# Substitutions in a minibinder against a Gelatoporiaceae N-acetyltransferase domain-containing protein

The binder covers a patch of its target where strands meet helices and a connecting loop. Leucines and valines line the middle of this surface, and polar and charged side chains lie around its rim. The target is an N-acetyltransferase domain-containing protein from Gelatoporiaceae, and the sequence shown may be one domain of it.

Target sequence: MSDEDRFKAYQEFRAERVAGLPDSLKPQKPPHSLALARQTPALPKLERILRAPYSFEPLPPRLHYGYPITVDRLQELALGLGYTPEVPMRSDLKAVAKVMNHIMGEVIEHPADLKLVYCEDKLVGIISLCTNWAPSARWKEIGPKLKEYLGEIEDPKWYLDMDHWYWRSDL

The binder is a 64-residue miniprotein with three helices.

Starting design: MYDELKAMLREFIAEGSSLAREGLEYADYLEKNPEEKPPGMSGAAEIFIFIEEAEAQRRERAAQ

Here is the predicted structure of the unmutated complex.
Amino acid sequence: MSDEDRFKAYQEFRAERVAGLPDSLKPQKPPHSLALARQTPALPKLERILRAPYSFEPLPPRLHYGYPITVDRLQELALGLGYTPEVPMRSDLKAVAKVMNHIMGEVIEHPADLKLVYCEDKLVGIISLCTNWAPSARWKEIGPKLKEYLGEIEDPKWYLDMDHWYWRSDL
Amino acid sequence: MYDELKAMLREFIAEGSSLAREGLEYADYLEKNPEEKPPGMSGAAEIFIFIEEAEAQRRERAAQ
């Protein structure tokens, strides 16, 4: 099979996979607007074109695998861990850090990060277990552990990163 | 750079939020110290906590 034949076959595979993506996640120059990006749905499953860039491809948008979570919920979880709020109340970064340390060290025994993503046209925090840029060999193992800890009904999904929401081509 | 988050904080600052002012000062600190990264939280997430708490205070004032 010639190099030209391999490249043509790749282009046809790519066109098919791109057609199945939400519009906001399709490669485009210039990038789609941020307004469109904010409307990106949570993905139950990560399409292959978003995971493994080929040697000729730009870097895909970054997506986080995890659960959106509010600051109020994080503070509630911290109280369950014995956190005592300081008085007068300030921003409660210590409460959030306590929860994240507990998740990483005891619930999943794996790194995790509190990051920002778009969800239903809003900027929200997410407990991120991994990304399509930095996948985890254990993502299918640690998802159920976090699900149980948070009391979630559905499995984790993939959410679009606040900063890396577009294909990075022609840098 | 935390430009979008800072813009959100400035809206609360215009309403008189001292918590949002603290958040903006913290965002400036993080920009000057980019290597400083607490485990388990991004700098953006930390700034966003200030925003969420400022919003909660606004809601509580409106309910009174």

Binder helix 3 lies across target V71, L93, V96, L114 and L116. The loop leading into it makes backbone hydrogen bonds with target L114, while binder helix 1 reaches target L116 and M162. Every structure and binding outcome described here is computed rather than measured.

## Design 1: L5A

Engagement of the target by the L5A variant is predicted to wane sharply relative to the starting design. Binder L5, in helix 1, rests against target L116 and M162. Alanine keeps the position nonpolar but cuts it back to a methyl group, and the variant has no reliable placement on the target. It probably cannot reach the two residues that leucine covers.

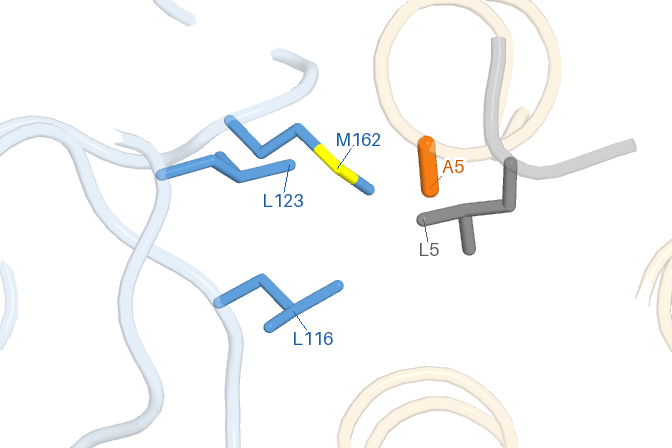
L5A near target L116, L123 and M162, with the old side chain in gray, the new one in orange and target residues in blue. Here and below, any dashes link polar atoms that lie close in one sampled model; the text counts only contacts that most of the models share.

## Design 2: L5S

The modelled interface for L5S is likely far worse than that of the starting design. Serine offers a small hydroxyl-bearing side chain where leucine meets target L116 and M162, and the bound arrangement becomes uncertain. Since alanine also fares badly, lost nonpolar bulk may be explanation enough, whatever the added polarity costs.

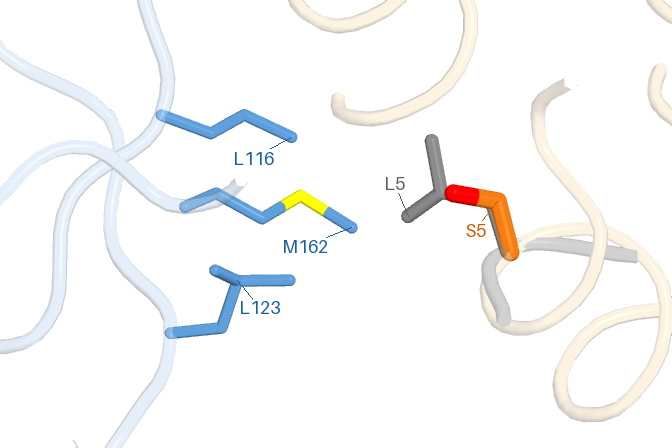
L5S, laid onto the earlier design's pose, with target L116, L123 and M162.

## Design 3: I49T

For I49T, predicted binding deteriorates relative to the starting design. Binder I49 projects from helix 3 into a cluster formed by target V71, L93 and V96. Threonine shares isoleucine's branching but is shorter and carries a hydroxyl, which presumably suits these hydrocarbon neighbours poorly. The modelled complex is too uncertain to show new contacts.

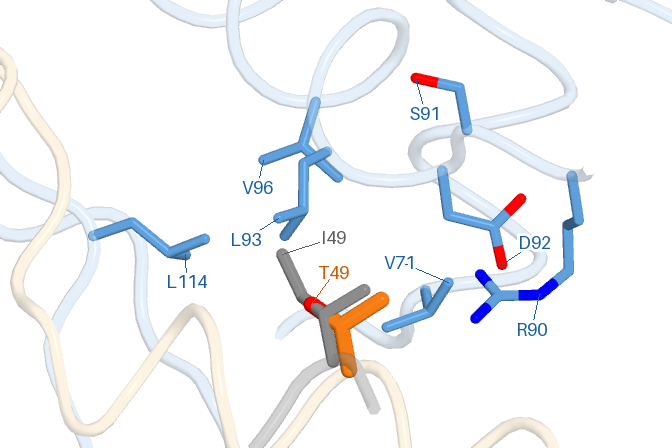
I49T with target V71, R90, S91, D92, L93, V96 and L114.

## Design 4: G40L

The G40L variant is expected to engage the target far more weakly than the starting design. Binder G40 lies in the loop before helix 3 and forms a backbone hydrogen bond with target L114. With leucine, no dependable docking emerges. Glycine fits tight spaces and adopts backbone angles that other residues resist, so leucine may crowd the target or distort the loop.

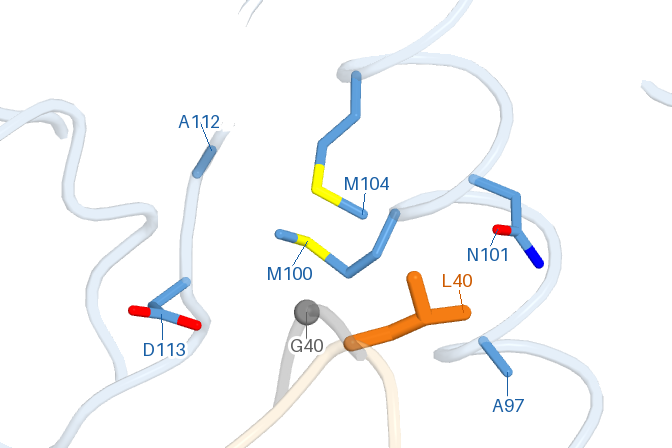
G40L with target A97, M100, N101, M104, A112 and D113.

## Design 5: R59P

The computed interface for R59P is likely worse than that of the starting design. Binder R59, late in helix 3, only grazes target D72, so its direct contact hardly explains why the variant's placement becomes doubtful. Proline lacks the amide hydrogen needed for helical hydrogen bonding and may disturb the helix that supplies most of the interface.

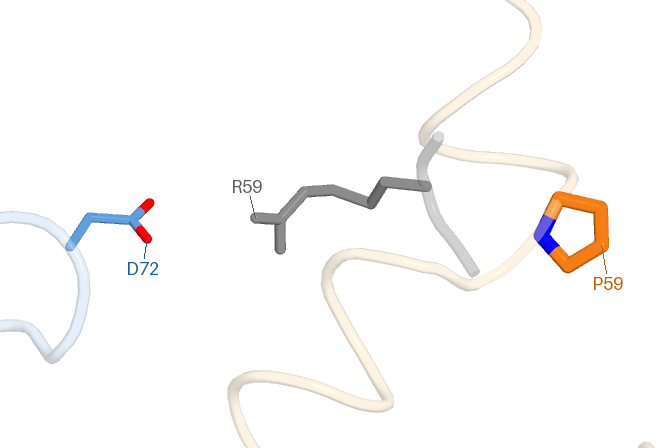
R59P, superimposed on the earlier design's pose, with target D72.

## Design 6: E15D

With E15D, predicted binding persists essentially unchanged. Neither glutamate nor aspartate at this helix 1 position keeps a lasting contact with the target, and the charge is conserved. Elsewhere, binder I49 gains a contact with target D92, without evident benefit. The substitution is not carried forward.

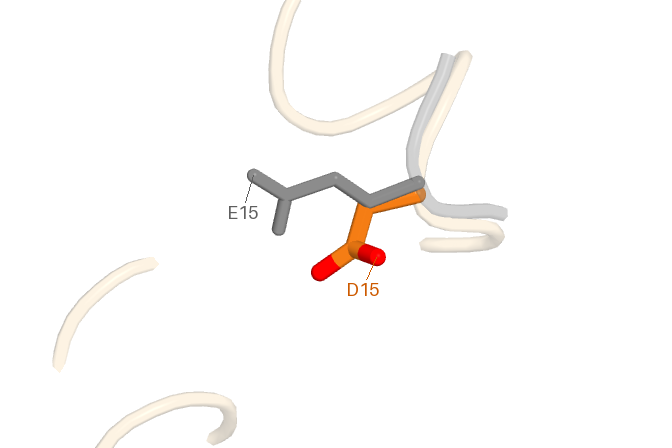
E15D, with no target residue close enough to be drawn.

## Design 7: S42Y

Modelled engagement by the S42Y variant wanes relative to the starting design. Binder S42, in the loop, hydrogen bonds to the backbone of target L114 and lies against target K115. The tyrosine variant cannot be placed with confidence. Its hydroxyl sits at the far end of a large ring, so it probably cannot reproduce serine's close approach to the strand.

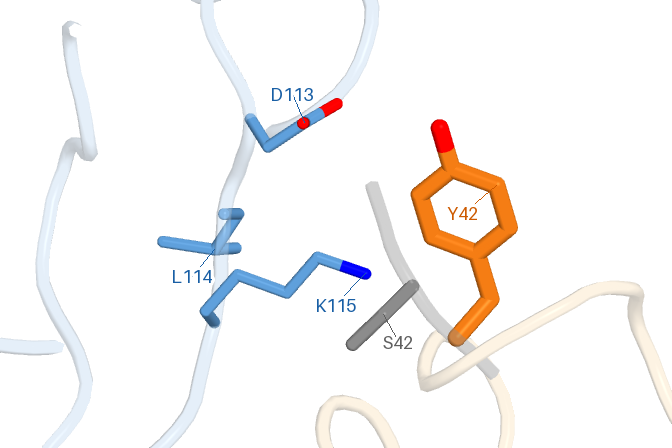
S42Y with target D113, L114 and K115.

## Design 8: F50Q

F50Q gives a predicted interface that is likely much poorer than the starting one. Binder F50, on helix 3, leans on S91 in the target's loop, whereas glutamine leaves the binding mode unresolved. A polar side chain might seem a natural partner for serine, but the result suggests that the broad, rigid surface of the ring matters more.

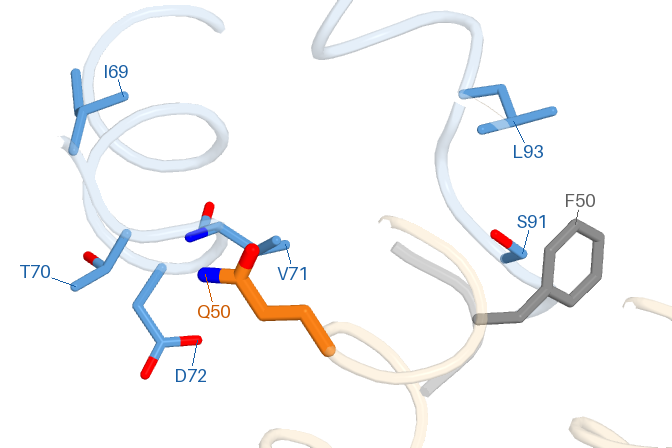
F50Q, laid onto the earlier design's pose, with target I69, T70, V71, D72, S91 and L93.

## Design 9: L5E

For L5E, computed binding deteriorates severely relative to the starting design. Glutamate has more reach than alanine or serine, yet it too yields no trustworthy complex. Keeping the original arrangement would put a carboxylate beside target L116 and M162, probably stripping it of water with no compensating charge.

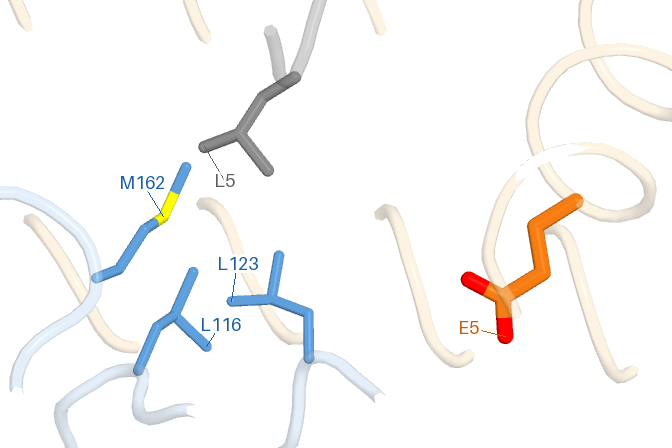
L5E, overlaid on the earlier design's pose, with target L116, L123 and M162.

## Design 10: L5F

Engagement by the L5F variant is predicted to fall steeply, and the starting design remains the best design so far. Phenylalanine is hydrophobic, as target L116 and M162 would seem to require, but the binder again finds no settled position. Smaller, charged and aromatic replacements all do badly, which suggests that leucine's particular size and shape matter, either against the target or within the binder's fold.

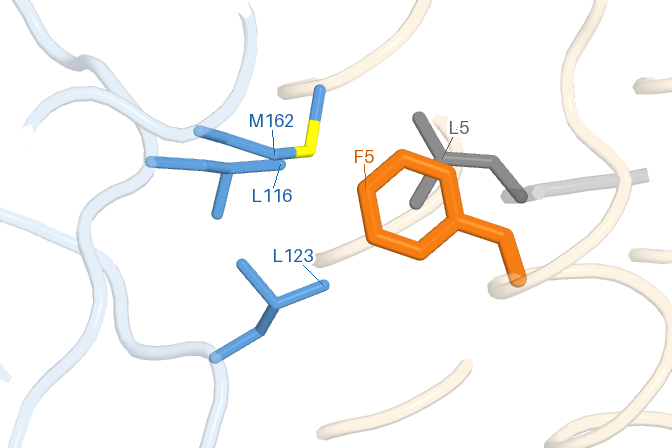
L5F with target L116, L123 and M162.

## Design 11: F48W

The modelled interface for F48W is likely far better than that of the starting design. Binder F48, on helix 3, touches target L116, L123 and V124. Tryptophan keeps L116 and V124, gives up L123, and adds target T70, V71 and G125. Its larger ring system appears to span the gap from the strands to the neighbouring loop and helix.

Elsewhere, binder E4 gains a salt bridge with target R38 and binder I49 meets target D92, so a small shift of the whole binder may contribute. F48W is carried forward as the best design so far.

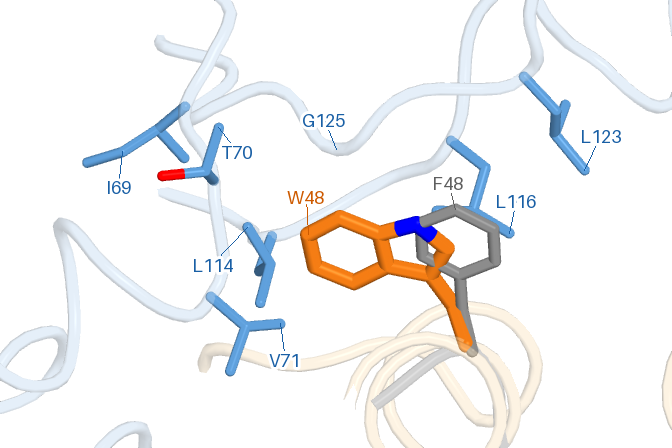
F48W with target I69, T70, V71, L114, L116, L123 and G125.

## Design 12: A45P

With A45P added to the F48W design, predicted binding deteriorates greatly. Binder A45 sits early in helix 3, directly against target L114, and the proline variant has no convincing bound position. Helices often tolerate proline near their start, but here its ring may crowd the target strand or disturb the adjoining binder loop.

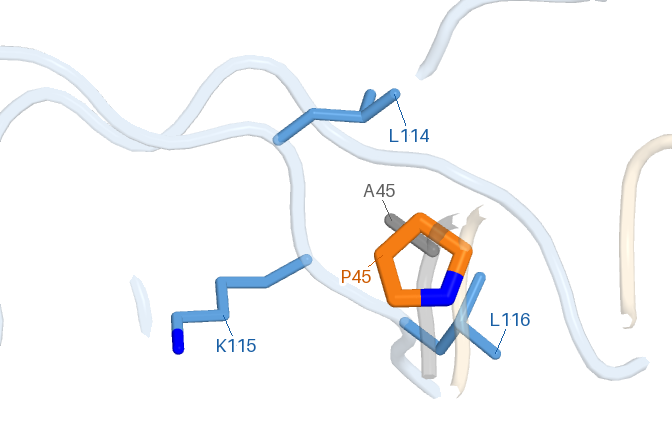
A45P with target L114, K115 and L116.

## Design 13: W48I

Computed engagement by the W48I variant drops far below that of the F48W design. Binder W48 spans target T70, V71, L116, V124 and G125, while isoleucine gives no complex firm enough to interpret. Hydrophobicity alone seems insufficient here, as a short, branched side chain probably cannot cover the area that a flat aromatic ring does.

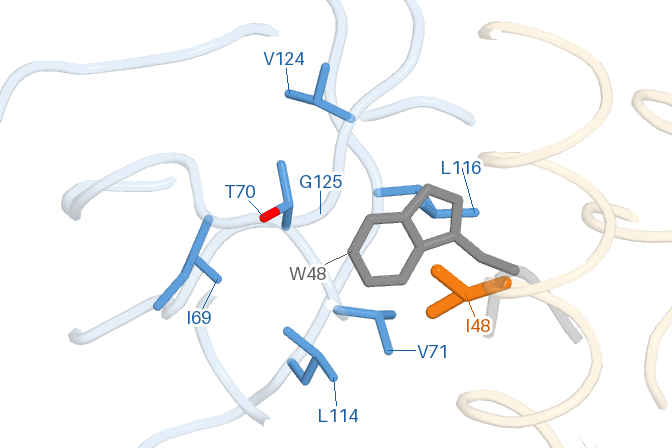
W48I with target I69, T70, V71, L114, L116, V124 and G125.

## Design 14: A44S

The predicted interface for A44S is likely equal to that of the F48W design. Serine at this helix 3 position touches target L116 just as alanine does, so there appears to be room for a hydroxyl. Relative to the F48W design, binder E53 gains a hydrogen bond to target Q75 and binder I49 loses its contact with target D92. With no net advantage, A44S is not retained.

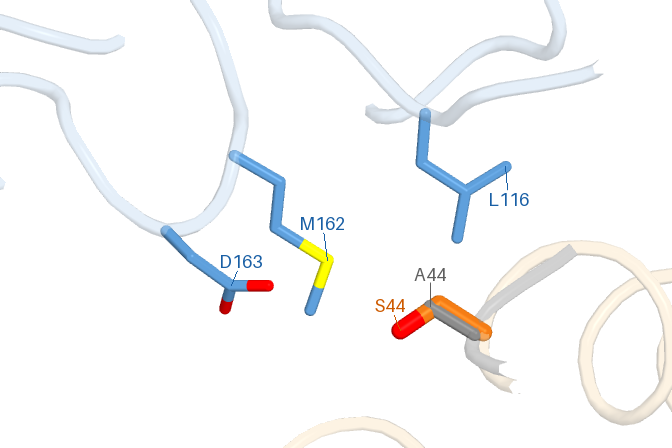
A44S with target L116, M162 and D163.

## Design 15: P38Y

For P38Y, modelled binding improves relative to the F48W design. Binder P38, in the loop before helix 3, has no persistent contact with the target. Tyrosine reaches L93, K94 and A97 on a target helix. Its ring suits the nonpolar surfaces of leucine, alanine and the lysine stem, and this wider footprint probably accounts for the gain.

Binder I49 loses its contact with target D92, which therefore looks dispensable. P38Y+F48W becomes the best design so far.

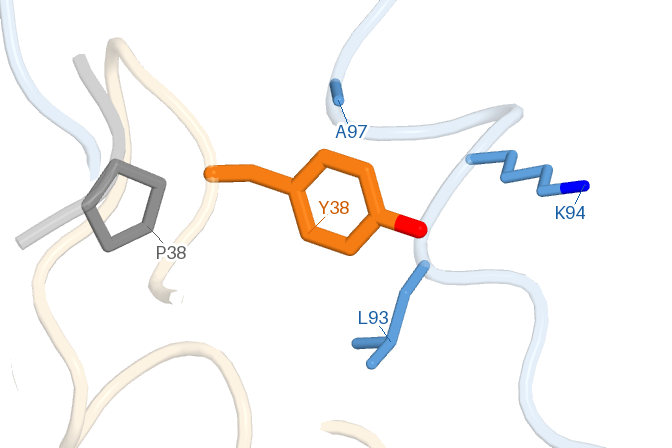
P38Y with target L93, K94 and A97.

## Design 16: W48F

Engagement by the W48F variant is expected to wane relative to P38Y+F48W. The restored phenylalanine returns to target L116, L123 and V124 and gives up T70, V71 and G125. Binder F50 also loses touch with target L93. This reversal supports the value of tryptophan's longer reach even with binder Y38 present, and W48 stays.

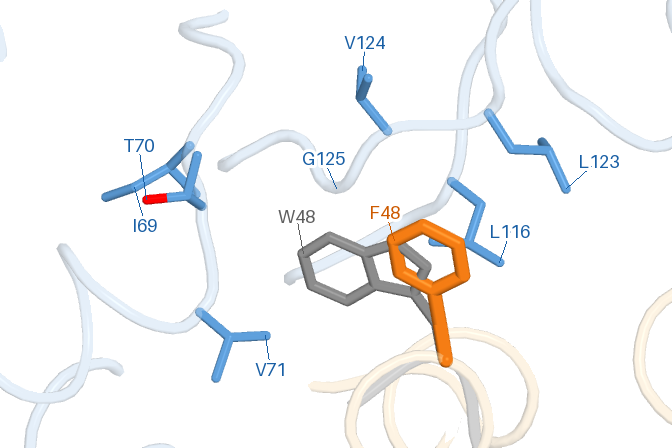
W48F with target I69, T70, V71, L116, L123, V124 and G125.

## Design 17: E4D

The computed interface for E4D is likely on a par with that of P38Y+F48W. Binder E4, in helix 1, forms a salt bridge with target R38, hydrogen bonds to target Y118 and touches target M162. The shorter aspartate holds none of these steadily. They may be worth little overall because water competes for polar groups at the rim. E4D is not carried forward.

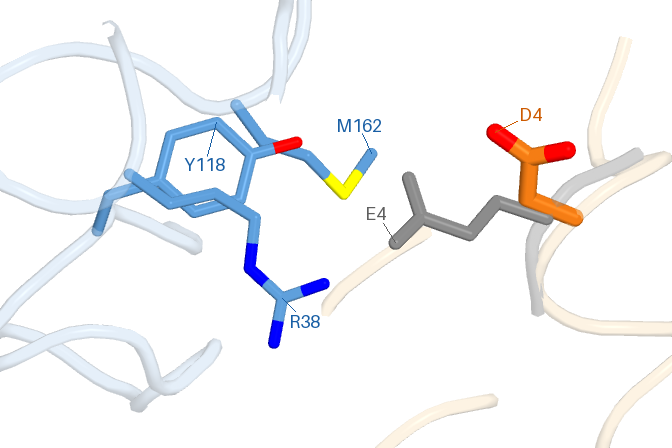
E4D with target R38, Y118 and M162.

## Design 18: E22D

With E22D, predicted binding stays about level with P38Y+F48W. Binder E22, in helix 2, pairs with target R90 in the starting design but only brushes it in the best design so far. Aspartate forms a salt bridge with R90, yet brings no clear advantage, perhaps because the attraction is offset by lost hydration and mobility. The substitution is not kept.

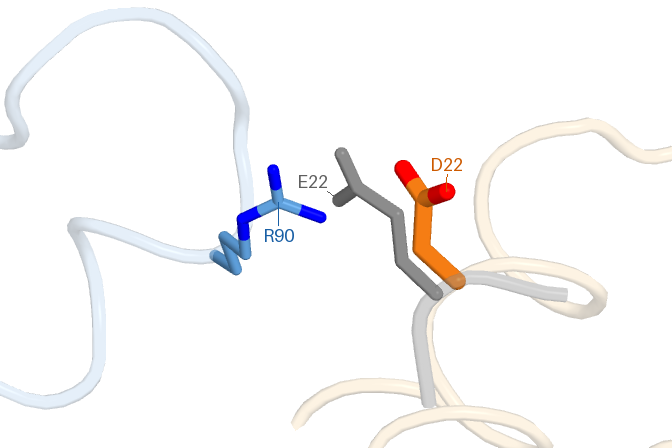
E22D with target R90.

## Overall best design: P38Y+F48W

The best design overall carries P38Y+F48W. It is predicted to bind far better than the starting design, and its interface is modelled with confidence.

Final sequence: MYDELKAMLREFIAEGSSLAREGLEYADYLEKNPEEKYPGMSGAAEIWIFIEEAEAQRRERAAQ

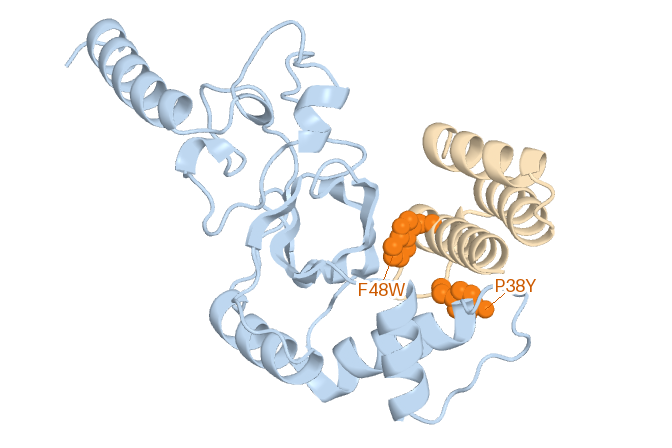
The whole final complex, with the target in pale blue, the binder in pale orange and the side chains changed by P38Y+F48W as orange spheres.

## What the target wants from a binder

The predictions favor a well-fitted nonpolar face on binder helix 3. Position 48 does best with tryptophan, which reaches from target L116 and V124 across to T70 and V71; phenylalanine is poorer, and isoleucine fares very badly. Binder I49 and F50 are preferred to the polar replacements tried. On helix 1, position 5 calls for leucine against target L116 and M162, well ahead of alanine, serine, glutamate and phenylalanine.

In the binder loop, the models favor small residues, G40 and S42, where the backbone pairs with target L114, and tyrosine at position 38 to cover target L93, K94 and A97. Conservative changes at binder positions 4, 15, 22 and 44 make little predicted difference, even when a salt bridge is made or broken.

The changes to avoid, on these predictions, are shrinking the main hydrophobic side chains or making them polar, adding bulk at binder positions 5, 40 or 42, and placing proline in helix 3, even where that helix scarcely meets the target.